# Side-chain changes in a minibinder for Spaetzle 3

The target is the Spaetzle domain of protein spaetzle 3 from Drosophila melanogaster.

Target sequence: ACESKIEIVTPYWASNSAGKIRAIVNTQHFEQAIHQEVCSNTQTPRCEGECGCEQKYKWHRLLAYDPDNDCKGIFMDWFLFPSCCVCRC

Starting binder: GRIVSIEFLRVIRVGDYVNFYARYTYADGRRKSVLFQGRPPSDIFELLKRKDPENAEVIEALKRELKRRYEAFLRQ

Structure prediction before any mutation:
């Protein structure tokens, strides 16, 4: 019903559940790629009128560090990224 | 590896945040799709350059473009 683009992306920084920006751990030997699905359109012929394409999100747990104080070490944190696109009326 | 180009793809809103998407092309021809969510922290680009000095010029170009795009987003 709704068109979307599915791709693998590597996040470099993101906001956690508390709204704090974290740097995501990505090195030559360790990258934290995620699968995401982003809506292409707000409506389609099969999802129109009172309905629309709604972007859904999923929490991902990734290794991160504080970009303002990277000597405090690495920790796991939660980040919200696009996960699927659904028609909602 | 050494990044030879950056292609800025799109900016979309995710909840209360803005996602910036780009694609790196490496000297060996590999491509990697990358994501930056939210306002770039002021120190993040110097941190990235410390961790990847081979690509410092590319990271400076990234800094300029992401700041410009974020400011344009705020004006909407």

All structures and binding effects here are computed estimates that await experimental confirmation.

## Variant 1: Val14→Thr + Tyr24→Val + Gln37→Ile + Gly38→Ile

In the starting binder, Val14 rests against target Tyr57 and Pro82, and Tyr24 grazes target Tyr12. Binder Gln37 and Gly38 make backbone hydrogen bonds to target Trp13, and the glutamine also bonds to the target backbone at Ser15 and Leu80.

The predicted affinity conferred by these changes trails far behind that of the start, which remains the running best. No reliable pose emerges. Losing the glutamine amide or crowding the glycine loop could be responsible, but neither effect is isolated.

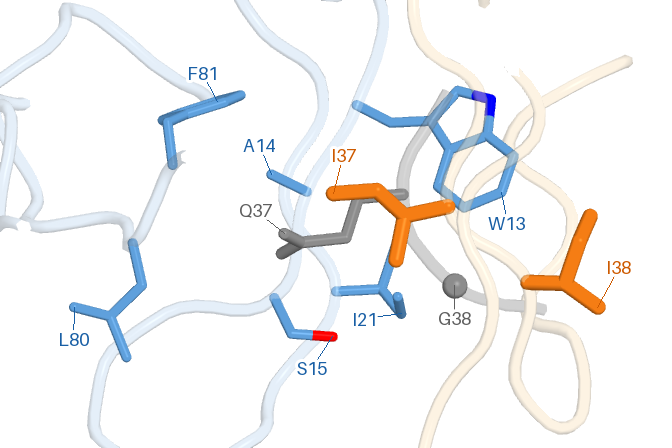
Gln37→Ile + Gly38→Ile near target Trp13, Ser15 and Leu80, with old side chains gray, new ones orange and target residues blue. In every panel, a dashed line is a polar contact in that particular model; a bond that most other predictions lack is treated as absent in the text.

## Variant 2: Phe36→Tyr

Phe36, on binder strand 3, lies against target Tyr12 and Trp13. The computed binding verdict for tyrosine is steady, and phenylalanine stays. The new ring keeps both contacts, so its hydroxyl apparently adds little.

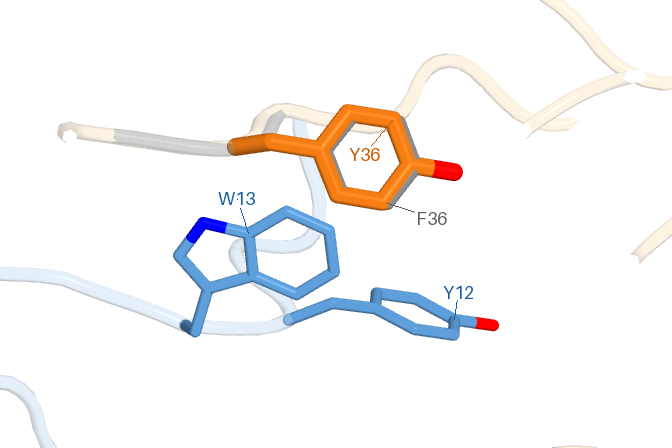
Phe36→Tyr beside target Tyr12 and Trp13.

## Variant 3: Leu66→Phe

Leu66 reaches target Trp13 from binder helix 2. Were the binder to take on phenylalanine, the expected result would be essentially unchanged binding, so leucine is retained. The ring also meets the tryptophan, suggesting that either hydrophobic shape serves.

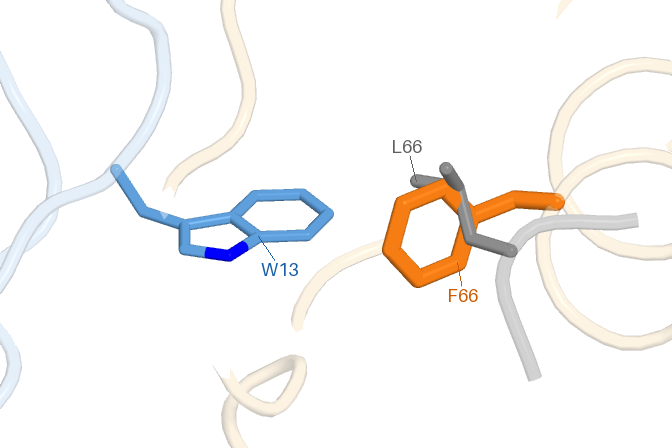
Leu66→Phe beside target Trp13.

## Variant 4: Pro41→Phe

Pro41, in the binder loop after strand 3, nestles against target Trp13, Ile21 and Pro67. As a variant of the running best, Pro41→Phe is predicted to be a far weaker binder and is dropped. The complex cannot be modelled with confidence; a bulky ring probably cannot replace compact, rigid proline here.

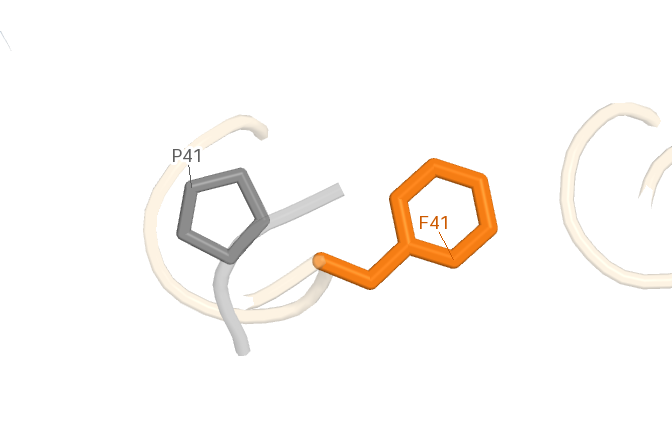
Pro41→Phe, with the old binder superimposed on the new pose.

## Variant 5: Lys32→Leu

On binder strand 3, Lys32 forms a hydrogen bond with target Tyr12 and a salt bridge with target Glu31. If Lys32→Leu is applied, binding is expected to fall sharply, so lysine stays. Leucine only brushes target Thr10, Tyr12 and Glu31. Its hydrocarbon side chain can make neither polar interaction, which likely explains the loss.

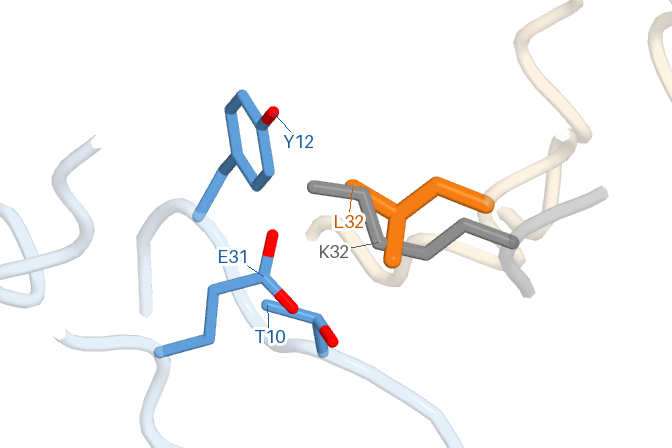
Lys32→Leu near target Thr10, Tyr12 and Glu31.

## Variant 6: Ser33→Thr + Leu35→Arg + Ile59→Tyr + Arg64→Glu

Binder Ser33 and Leu35 pair with the target backbone and touch its Val9, while the leucine also covers target Pro11 and Phe81. Ile59 and Arg64, in binder helix 2, make no lasting target contact.

The modelled affinity of this combination trails that of the running best, and it is set aside. Backbone pairing survives, but binder Arg35 loses the packing against target Val9 and Pro11. Placing charge on this hydrophobic patch is a plausible cause, though the other changes may contribute.

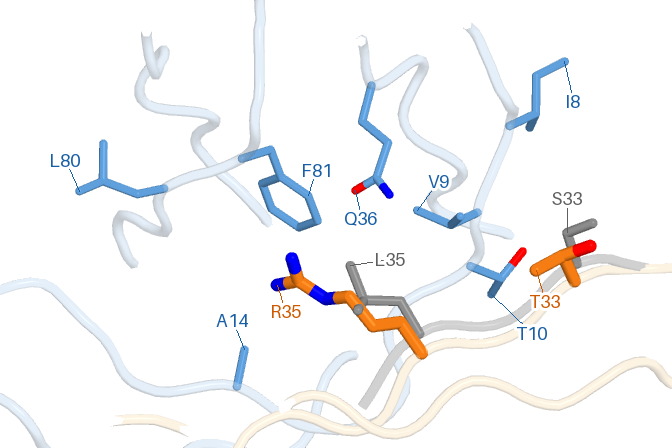
Leu35→Arg + Ser33→Thr near target Val9, Thr10 and Phe81.

## Variant 7: Phe45→Tyr

Phe45, in binder helix 1, leans on target Trp13. With tyrosine in its place, the verdict on predicted binding is steady, and the running best stands. The contact persists, presumably because it depends on the ring both residues share.

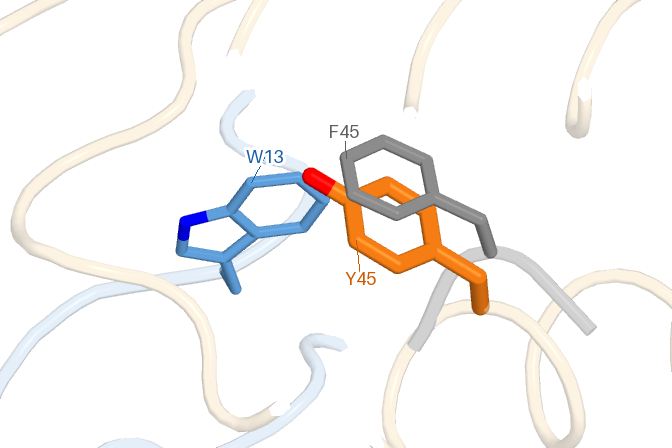
Phe45→Tyr beside target Trp13.

## Variant 8: Tyr21→Phe + Gln37→Thr + Ile44→Asp + Lys51→Glu

Tyr21, on binder strand 2, touches target Val9 and hydrogen-bonds to target Gln36, while binder Gln37 holds the target backbone. From binder helix 1, Ile44 and Lys51 meet target Trp13 and Tyr65, respectively.

Were the binder to adopt all four changes, the result would be a large predicted loss of binding, so none is kept. The pose is too uncertain to interpret. Threonine may lack glutamine's reach, and aspartate may suit the tryptophan poorly, but their effects cannot be separated.

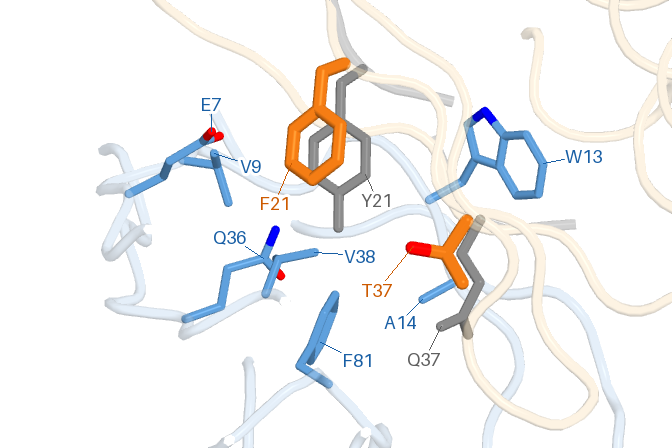
Gln37→Thr + Tyr21→Phe near target Val9, Trp13 and Gln36.

## Variant 9: Leu35→Met

Binder Leu35 covers target Val9, Pro11 and Phe81. The methionine variant is modelled as a slightly weaker binder than the running best, so leucine remains. Methionine preserves those contacts and the backbone pairing; its greater flexibility may carry a small cost.

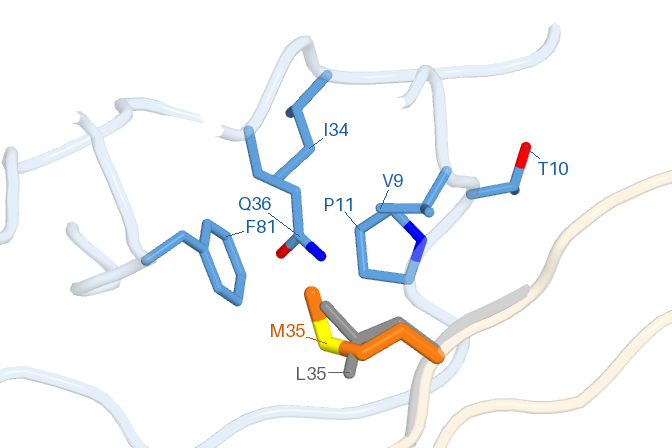
Leu35→Met against target Val9, Pro11 and Phe81.

## Variant 10: Asp43→Arg

Asp43, in binder helix 1, sits near the likewise negative target Asp68. If Asp43→Arg is applied, predicted binding goes up, and this variant becomes the running best. The arginine hydrogen-bonds to the target backbone at Pro67 and Asp68 and forms a salt bridge with target Asp70. Reversing the charge probably turns repulsion into attraction at this acidic patch.

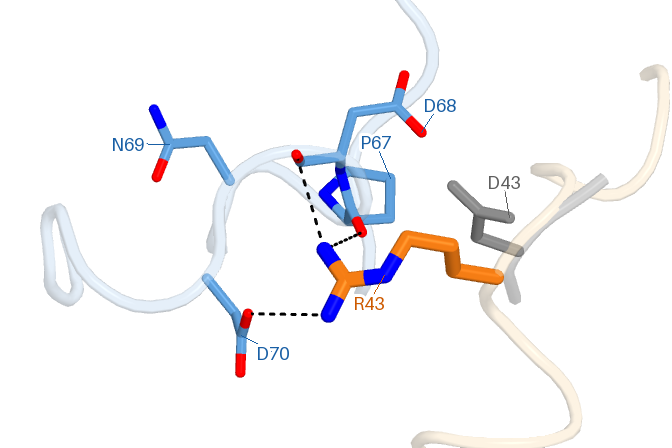
Asp43→Arg near target Pro67, Asp68 and Asp70.

## Variant 11: Arg10→Thr + Lys32→Trp + Gln37→Ile + Gly38→Met

Binder Arg10 skims target Val38, binder Lys32 engages target Tyr12 and Glu31, and binder Gln37 and Gly38 hydrogen-bond to target Trp13.

The computed affinity with these changes falls far short of that of the running best, and they are discarded. No dependable bound arrangement is found. Removing the polar lysine and glutamine while enlarging the glycine may undermine strand 3 and its adjoining loop.

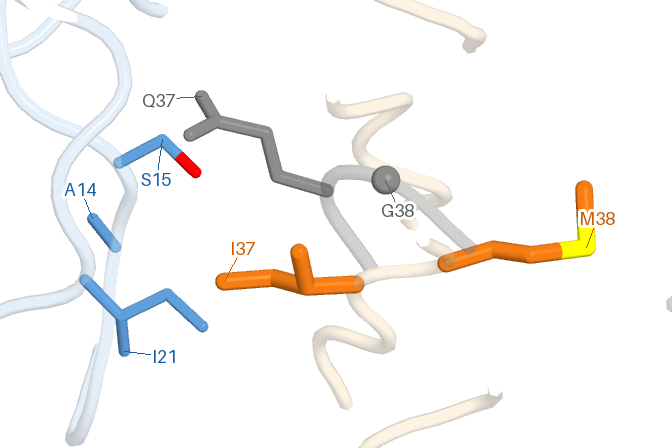
Gln37→Ile + Gly38→Met near target Ala14, Ser15 and Ile21, with the old binder superimposed on the new pose.

## Variant 12: Ser33→Thr

Binder Ser33 touches target Val9 and pairs with the backbone of target Thr10. The modelled binding verdict for threonine is steady, leaving the running best unchanged. Threonine keeps both contacts and adds a hydrogen bond to target Glu7, perhaps offset by binder Arg43 losing its salt bridge.

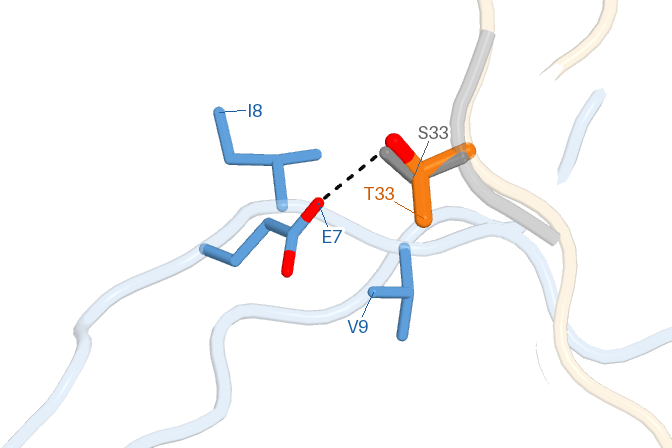
Ser33→Thr beside target Glu7, Ile8 and Val9.

## Variant 13: Val14→His + Ser33→Thr + Arg39→Pro + Phe45→Tyr

Val14, on binder strand 1, contacts target Tyr57, and binder loop residue Arg39 grazes target Trp13 and Ile21. Binder Ser33 and Phe45 rest on target Val9 and Trp13, respectively.

Were the binder to take on this set, the result would be a slight improvement in predicted binding, so all four changes are carried forward. Binder His14 fits against target Gln55, Tyr57 and Pro82 and hydrogen-bonds to the tyrosine. Binder Pro39 makes only light contact but may stiffen the loop. The other two changes are about neutral alone, which points toward histidine or proline without establishing either.

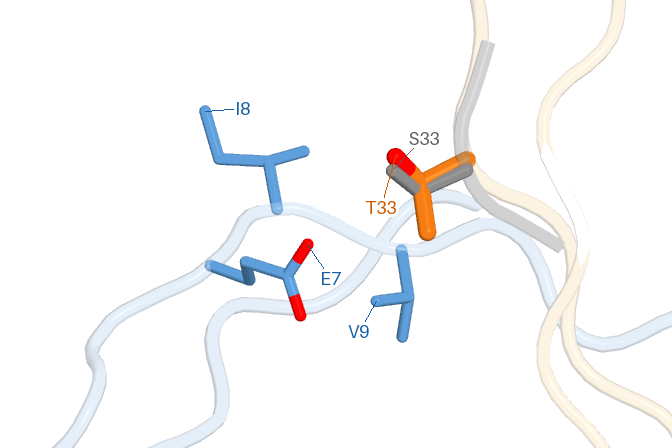
Ser33→Thr, one change of the set, beside target Glu7 and Val9.

## Variant 14: Ile12→Glu

Ile12, on binder strand 1, now only just reaches target Val38. As a variant of the running best, Ile12→Glu is predicted to be a slightly stronger binder and is adopted. Glutamate makes only glancing contact with target Gln36 and Val38, which does not explain the gain.

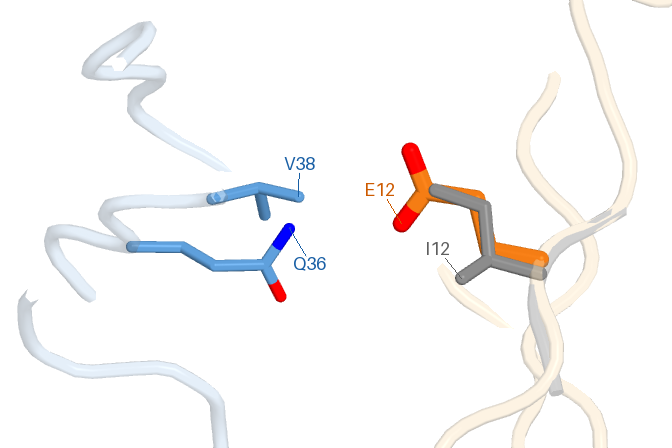
Ile12→Glu near target Gln36 and Val38.

## Variant 15: Tyr21→Phe + Tyr24→Met + Lys32→Arg + Gly38→Ser

Binder Tyr21, Lys32 and Gly38 hydrogen-bond to target Gln36, Tyr12 and Trp13, respectively, and binder Tyr24 brushes target Tyr12.

If these changes are applied, computed binding drops steeply, so none is retained. All three hydrogen bonds disappear, although binder Arg32 keeps the salt bridge to target Glu31 and binder Met24 settles against target Tyr12. The lost bonds probably matter, but no single change can be blamed.

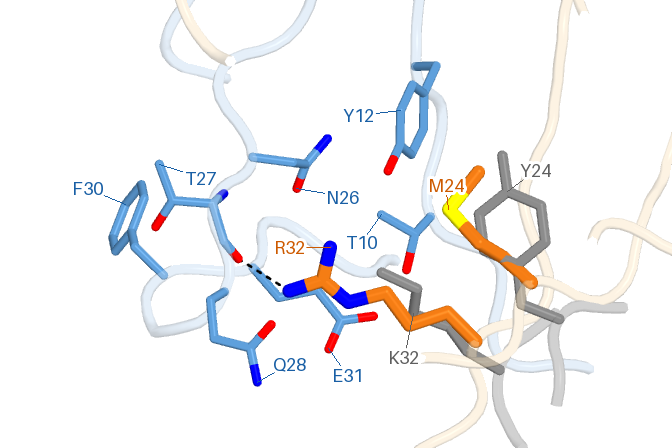
Lys32→Arg + Tyr24→Met near target Tyr12, Thr27 and Glu31.

## Variant 16: Pro40→Tyr

Binder loop residue Pro40 lies against target Trp13. The expected affinity conferred by Pro40→Tyr is far below that of the running best, and proline stays. Tyrosine still meets the tryptophan, but binder Gly38 and Pro41 lose their hold on it, suggesting a distorted loop.

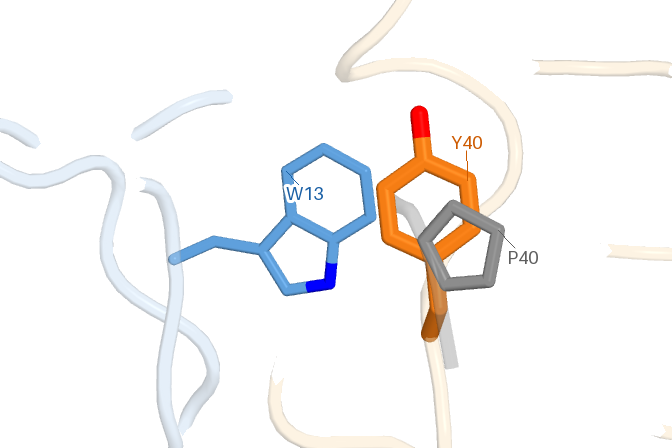
Pro40→Tyr beside target Trp13.

## What the target wants from a binder

The overall best design carries Ile12→Glu + Val14→His + Ser33→Thr + Arg39→Pro + Asp43→Arg + Phe45→Tyr. It is predicted to bind far better than the start, through a confidently modelled interface.

Final binder: GRIVSIEFLRVERHGDYVNFYARYTYADGRRKTVLFQGPPPSRIYELLKRKDPENAEVIEALKRELKRRYEAFLRQ

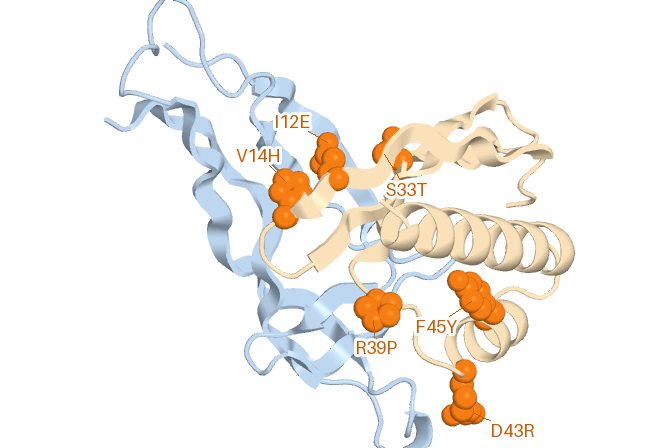
The final complex, with the target pale blue, the binder pale orange and side chains that differ from the start as orange spheres.

The predictions favor a binder strand paired with target Thr10, Tyr12 and Trp13. Along it, they prefer Lys32 for polar bonds and Leu35 for hydrophobic packing. Around target Trp13, they favor binder Pro40 and Pro41, supported by hydrophobic or aromatic side chains at 36, 44, 45 and 66. The acidic patch at target Asp68 and Asp70 suits a positive residue at binder position 43. Support for binder Glu12 is slight, and His14 is tested only alongside other changes.

The predictions argue against bulky replacements for binder Pro40 or Pro41, a nonpolar residue at 32 and, less certainly, charge at 35. Binder Gln37 and Gly38 also seem worth preserving: neither is changed alone, but every variant altering either is predicted to bind far worse.